The target is Immunity protein 22 from Mucilaginibacter.

Target sequence: MDYTITPYESLGNISLGLHRNEIRELLKEPYTEFYRSESSKAPIDFYVDLGLLINYEENFLCEAIEIVKPANPILFTIELLNLPYASVEEQIADWDDGLKIMSTGFTSYKFGVGVYAPNRDDSPNEISESVIVFKKGYYD

Starting minibinder sequence: MITIRLSYDDYENDPEGFEAKIAELQDIIDSPDSSPEERRAALTALRALLVFIEHEKHFGRKN

This is the structural model for those sequences.
Amino acid sequence: MDYTITPYESLGNISLGLHRNEIRELLKEPYTEFYRSESSKAPIDFYVDLGLLINYEENFLCEAIEIVKPANPILFTIELLNLPYASVEEQIADWDDGLKIMSTGFTSYKFGVGVYAPNRDDSPNEISESVIVFKKGYYD
Amino acid sequence: MITIRLSYDDYENDPEGFEAKIAELQDIIDSPDSSPEERRAALTALRALLVFIEHEKHFGRKN
Repeated sequence: MDYTITPYESLGNISLGLHRNEIRELLKEPYTEFYRSESSKAPIDFYVDLGLLINYEENFLCEAIEIVKPANPILFTIELLNLPYASVEEQIADWDDGLKIMSTGFTSYKFGVGVYAPNRDDSPNEISESVIVFKKGYYD
Repeated sequence: MITIRLSYDDYENDPEGFEAKIAELQDIIDSPDSSPEERRAALTALRALLVFIEHEKHFGRKN
């Protein structure tokens, strides 16, 4: 399913800052709960069939969404999981001259998007593994 | 809904506990006594656990 990224605001109809209950009603799909620690009150919800991991603050408001196949995250017109990693990096770099490039992918703080491509050094033309979209302040 | 409480901290701080959880799920997957529903749920949980760990390594914040 195609999901248009609106930087720092949404992935498709899923707004950052929505309550977990609202996201469950929007998606209406099975999910697996994970916890970062035994003391965490808020889970991460992995909607495996959609390819979405919903991250929540302890108040259950969505703070980040991690995206894997079969989801198709699109930034502007760039299909982040359907193009060679090197093509994605090059195109995003044209829009973000502050792009943080690492051995395993990149982070665009301008657009609130990160791309994970663990094989980029050896196989830069492989499709990336996953994407994160995050709210302002997520990495502060 | 499937719930897993084996966290990323457990992966780093209790590798034996993490491996035991994987083995538990794999035993359900491989057992001839598991129902199709139990097997599917265990397979889904195992896939989800492995994806979760990789994502926490790369995208995660320290809490």

All structures and binding effects here come from computed models of the complex, not from measurements.

Step 1 makes the binder substitutions Thr44Ser + His58Phe, and the predicted effect is neutral. Both lie in helix 3. Serine loosens the packing on target Val48, while phenylalanine trades a hydrogen bond to target Thr104 for added packing on target Met102 and Gly105. These changes may offset each other. The starting design remains the baseline.

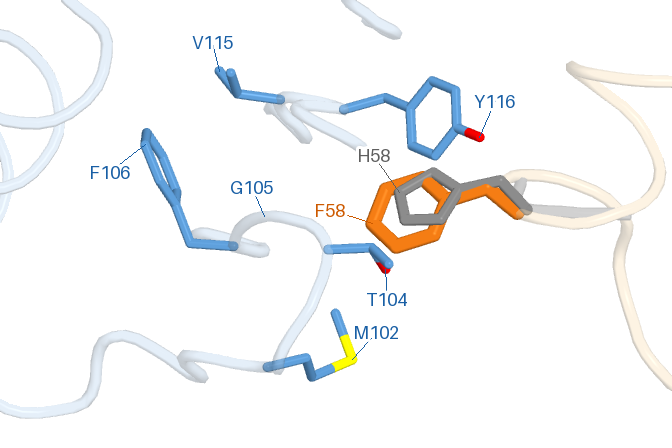
His58Phe, with the old side chain in gray, the new in orange, and target residues including Met102, Thr104 and Tyr116 in blue. Throughout, dashed lines are the polar contacts of just the one model drawn; only those that persist from model to model count as bonds in the text.

Step 2 tries Ala48Gly + Arg61Lys, with a neutral predicted effect. In helix 3, glycine only grazes target Phe34 and Phe46, where alanine packed. In the C-terminal loop, lysine loses a hydrogen bond to the backbone of target Tyr138 but keeps the salt bridge to target Glu63, which may suffice.

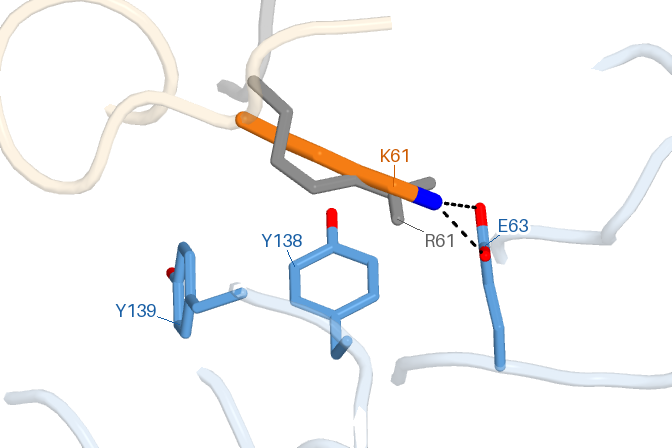
Arg61Lys beside target Glu63, Tyr138 and Tyr139.

For Ala48Leu + Glu56Arg, in step 3, the predicted effect is negative. No reliable binding arrangement emerges. Leucine may crowd target Phe34 and Phe46, and arginine reverses the charge that paired binder Glu56 with target Arg36. Either could be responsible.

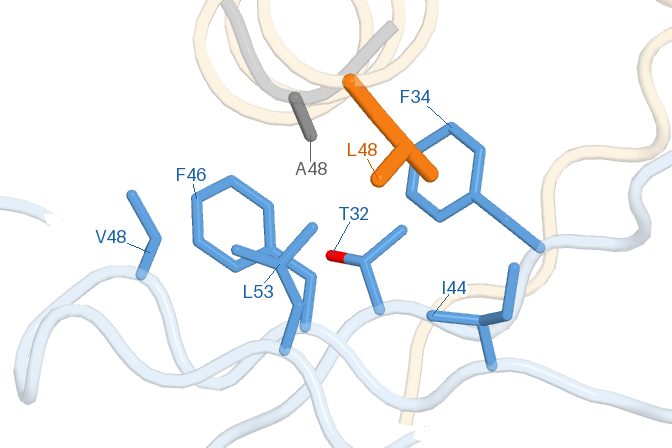
Ala48Leu among target Phe34, Phe46 and Leu53.

Step 4, Val51Ile + His58Phe, has essentially no predicted effect. Isoleucine in helix 3 rests on target Phe46 and Leu53 just as valine does. Binder Phe58 again exchanges the hydrogen bond to target Thr104 for contact with target Met102.

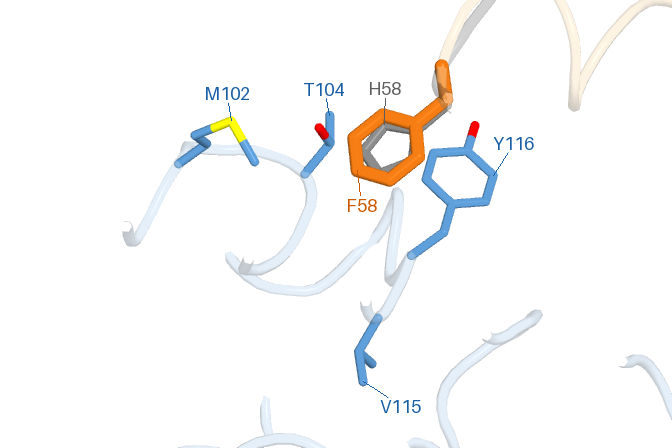
His58Phe near target Met102, Thr104, Val115 and Tyr116.

Step 5 introduces Ala48Gly + Phe52Tyr, and the predicted effect is positive. Tyrosine in helix 3 preserves the ring packing on target Phe34 and Ile44 and also reaches target Arg36, a polar neighbor that may suit its hydroxyl. Glycine makes little contact but may let the helix settle differently: binder Thr44, Val51 and His55 gain packing on target Thr32, Val68 and Tyr116, respectively. Neither substitution is tested alone, and both enter the baseline.

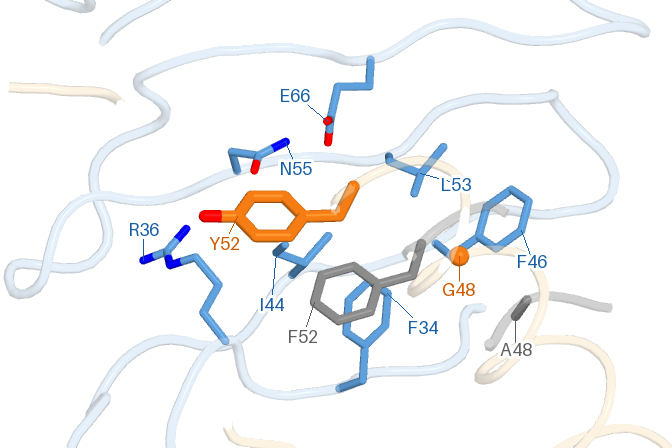
Ala48Gly + Phe52Tyr with target Phe34, Arg36, Ile44 and Phe46.

In step 6, Arg47Lys + His58Phe gives a negative predicted effect. Binder Arg47, in helix 3, lies against target Phe46 and hydrogen-bonds to the backbone of target Lys69; the shorter lysine hardly reaches the surface. Phenylalanine keeps histidine's packing but cannot hydrogen-bond to target Thr104. These losses apparently outweigh contacts gained near the binder's N-terminus.

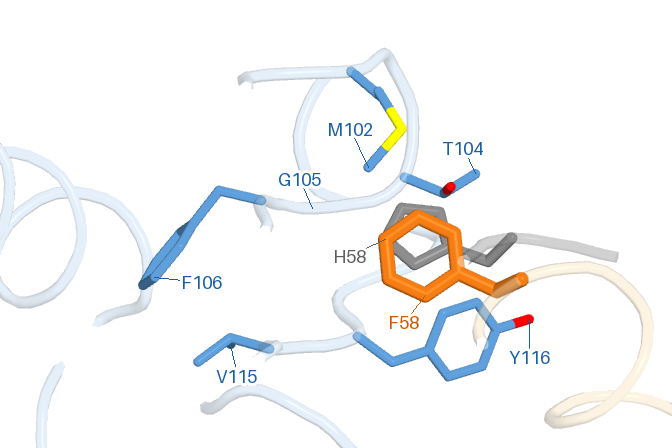
His58Phe against target Met102, Thr104, Gly105 and Tyr116.

Step 7 combines Thr44Ser + Arg61Lys, and the predicted effect is negative. Without threonine's methyl group, position 44 keeps target Val48 but loses target Thr32 and Phe46. Lysine pairs with target Glu63, yet also approaches the like-charged target Arg36. Both substitutions appeared in neutral pairs earlier, so their cost seems to depend on context.

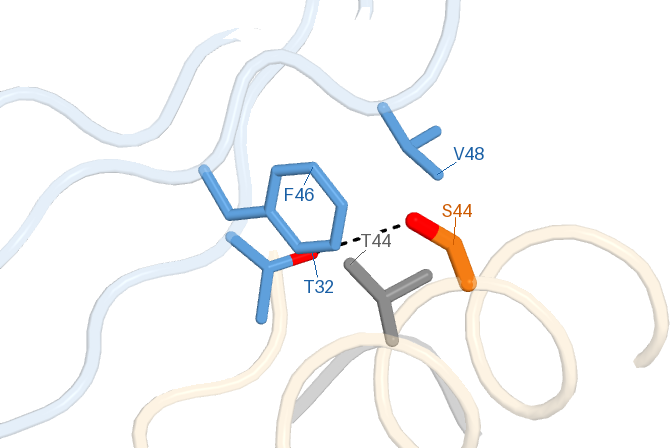
Thr44Ser beside target Thr32, Phe46 and Val48.

With Ile4Phe + Leu6Glu in step 8, the predicted effect is strongly negative. The binder can no longer be placed with confidence. Both positions belong to strand 1, where Ile4 forms a backbone hydrogen bond with target Tyr35. A bulky ring and a new charge may disturb that strand pairing.

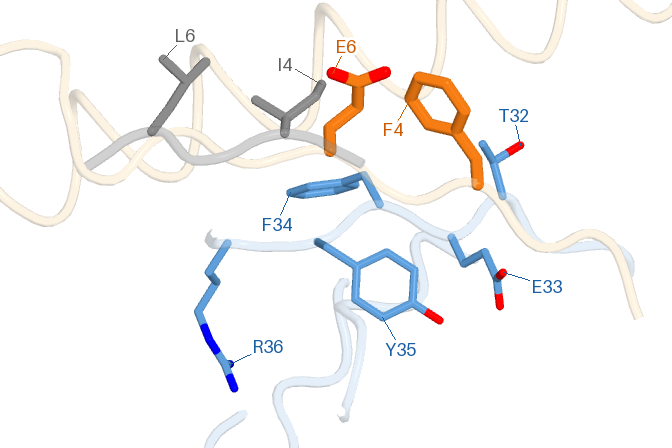
Ile4Phe + Leu6Glu laid onto the earlier design's pose, along target Thr32 to Arg36.

Step 9 tests His55Ser + His58Phe, for a strongly negative predicted effect. In the baseline, these helix 3 histidines hydrogen-bond to the target, His55 to Glu66 and Ser130, and His58 to Thr104. Losing both at once may explain why the modelled complex becomes uncertain.

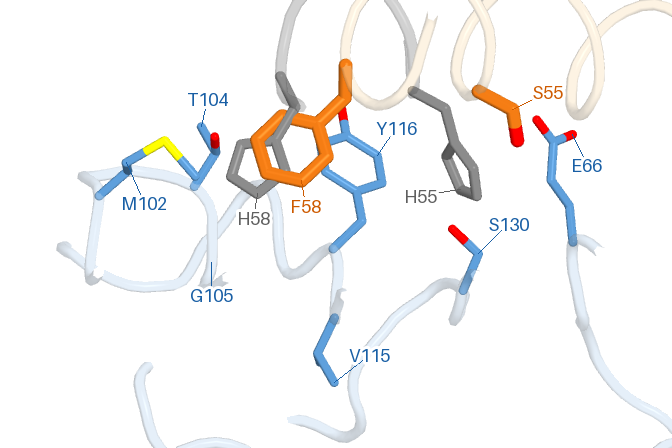
His55Ser + His58Phe with target Glu66, Thr104, Tyr116 and Ser130.

Step 10 makes His55Ser + Phe59Leu. The predicted effect is strongly negative, and no dependable pose results. Binder Phe59, late in helix 3, normally covers target Gly114, Val115, Tyr116, Ile132 and Tyr139. Leucine probably fills this site less well, though its effect cannot be separated from that of serine.

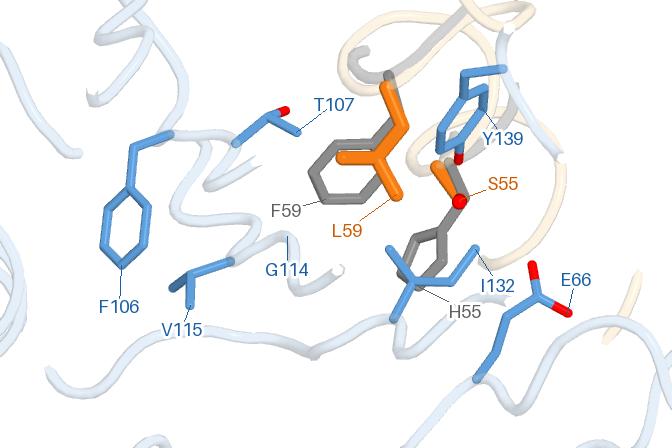
His55Ser + Phe59Leu laid onto the earlier design's pose, near target Glu66, Ile132 and Tyr139.

Phe59Leu + Gly60Met, in step 11, has a strongly negative predicted effect. Placement is again uncertain. Besides removing the aromatic ring, this pair replaces a flexible loop glycine that brushes target Tyr139, perhaps straining the exit from the helix.

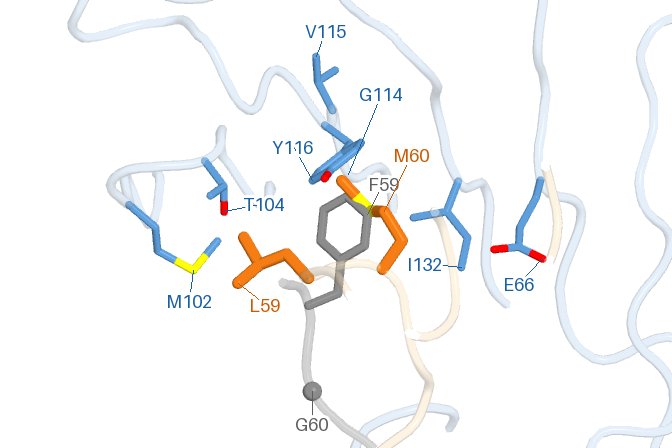
Phe59Leu + Gly60Met near target Gly114, Val115, Tyr116 and Ile132.

Step 12 brings Arg5Glu + Phe59Ile, and the predicted effect is strongly negative. The model finds no convincing arrangement. Glutamate in strand 1 could repel target Glu38, and branched isoleucine may be a poor replacement for a flat ring. The recurring losses suggest that binder Phe59 matters, although it never changes alone.

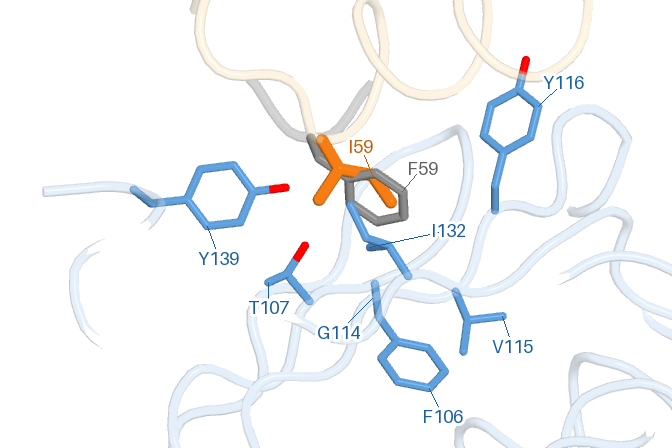
Phe59Ile among target Val115, Tyr116, Ile132 and Tyr139.

For step 13, Met1Ile + Lys62Phe, the predicted effect is strongly negative, with no trustworthy pose. Binder Met1 has no steady contact in this baseline, whereas loop residue Lys62 forms a salt bridge with target Glu63 and lies against target Tyr138. Removing that charge is the likelier cause.

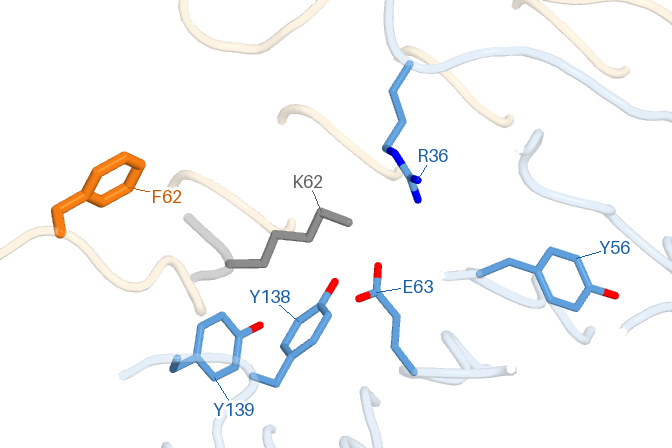
Lys62Phe laid onto the earlier design's pose, near target Arg36, Glu63 and Tyr138.

Step 14 tries Ala45Leu + Leu49Ile, with a positive predicted effect. Both helix 3 positions previously only skimmed the target. Now leucine packs against target Thr32 and Phe34, and isoleucine against that same ring, plausibly burying more hydrophobic surface. Binder Arg5 and Ser7 also gain hydrogen bonds to the target backbone at Ser37 and Arg36, respectively. This variant becomes the baseline.

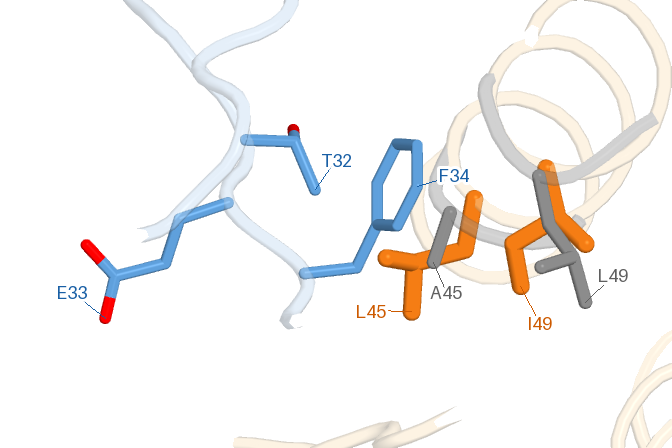
Ala45Leu + Leu49Ile beside target Thr32, Glu33 and Phe34.

In step 15, His55Arg + His58Phe produces a strongly negative predicted effect. Arginine gains a salt bridge with target Glu66 and a hydrogen bond to target Asn55, but loses target Ser130. Phenylalanine gives up hydrogen bonds to target Thr104 and Val115, along with some packing. Binder Glu54 also loses its hydrogen bond to target Tyr116 and sits near the like-charged target Glu129. The new salt bridge apparently cannot compensate.

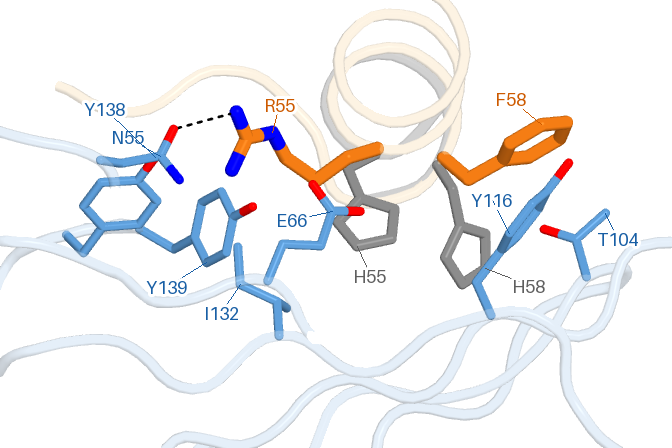
His55Arg + His58Phe with target Asn55, Glu66, Thr104 and Tyr116.

Step 16, Asp9Glu + Thr44Ser, is neutral in predicted effect. Position 9, in helix 1, makes no steady contact with either side chain. Serine gives up packing on target Phe46 and Val48 but hydrogen-bonds to target Thr32, perhaps an even exchange. The baseline stays.

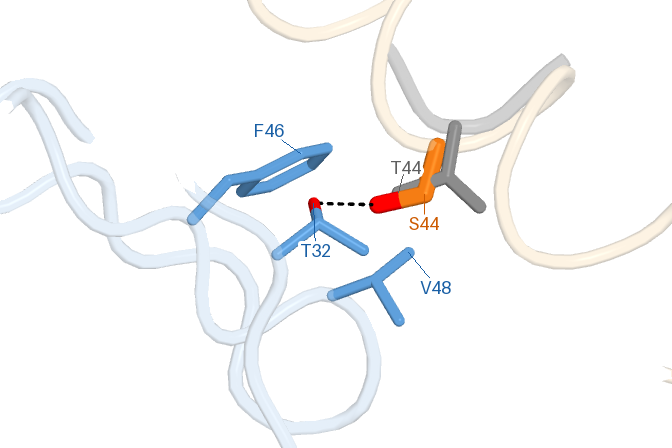
Thr44Ser near target Thr32, Phe46 and Val48.

Step 17 pairs Leu6Glu + His55Tyr, and the predicted effect is strongly negative. The binder's position becomes unreliable. Glutamate may unsettle strand 1, where binder Leu6 pairs its backbone with target Tyr35, and tyrosine may be too large for histidine's place beside target Glu66 and Ser130.

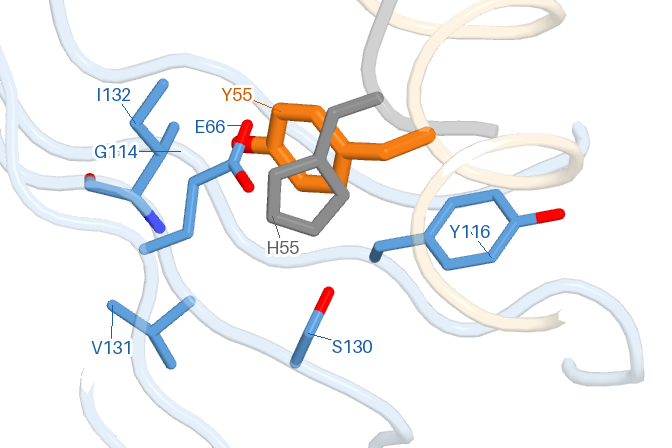
His55Tyr among target Glu66, Tyr116, Ser130 and Ile132.

With Gly48Lys + Lys62Arg in step 18, the predicted effect is strongly negative, leaving no credible pose. Arginine preserves the charge facing target Glu63. Suspicion therefore falls on position 48, where a long, charged side chain would meet the hydrophobic target residues Phe34, Phe46 and Leu53.

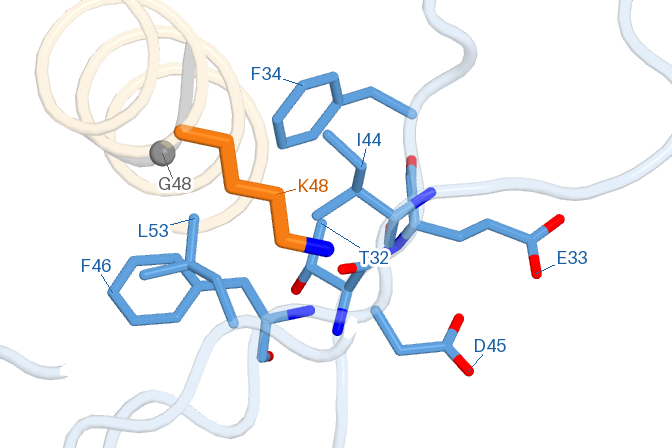
Gly48Lys laid onto the earlier design's pose, facing target Phe34, Phe46 and Leu53.

Step 19 makes Ala41Glu + His55Ser, and the predicted effect is positive. In helix 3, glutamate just reaches target Thr32, where alanine had no steady contact. Serine loses histidine's hydrogen bonds and only grazes target Glu66 and Ile132. Binder Met1 and Val51 gain packing on target Glu33 and Glu66, respectively, while binder Thr3 loses target Tyr35. These contacts do not readily explain the gain, but His55 is evidently dispensable in this context. Both substitutions are kept.

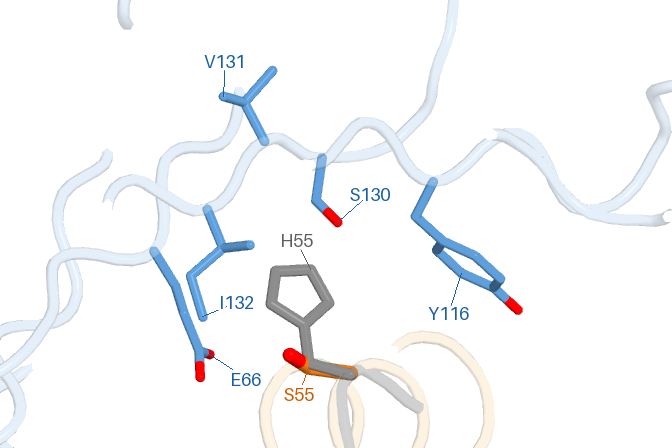
His55Ser near target Glu66, Tyr116, Ser130 and Ile132.

The best design overall carries Ala41Glu + Ala45Leu + Ala48Gly + Leu49Ile + Phe52Tyr + His55Ser. Relative to the start, the predicted effect is strongly positive, and the interface is modelled with confidence.

Final sequence: MITIRLSYDDYENDPEGFEAKIAELQDIIDSPDSSPEERREALTLLRGILVYIESEKHFGRKN

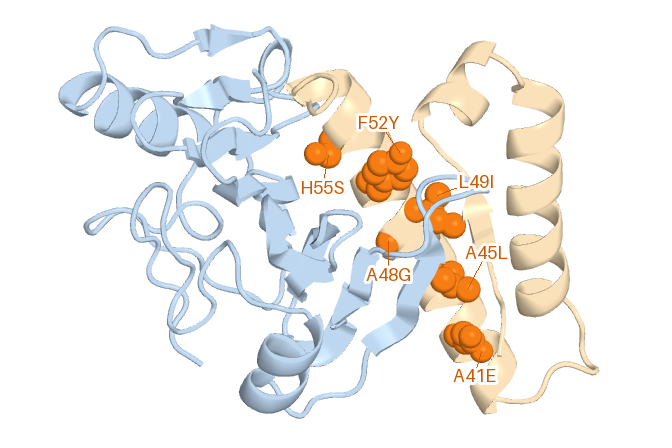
The whole final complex, with the target pale blue, the binder pale orange, and side chains that differ from the start as orange spheres.

For this target, the predictions favor a binder helix that covers the hydrophobic surface around target Phe34, Phe46 and Leu53. On the binder, that means aliphatic side chains at 45, 49 and 51, a very small residue at 48, and an aromatic one such as tyrosine at 52, supported by Thr44 and Arg47. Farther along, they favor His58, which both packs and hydrogen-bonds around target Thr104, and the ring of Phe59 against target Tyr116 and Ile132. Binder strand 1 pairs its backbone with target Tyr35, while a positive charge at binder position 62 meets target Glu63.

The predictions disfavor bulk at binder position 48, aliphatic replacements at 59, acidic residues in strand 1, and loss of the charge at 62. Position 55 can accept serine, whereas arginine and tyrosine there appear only in losing variants. Because substitutions always come in pairs, each preference at a single position remains an inference.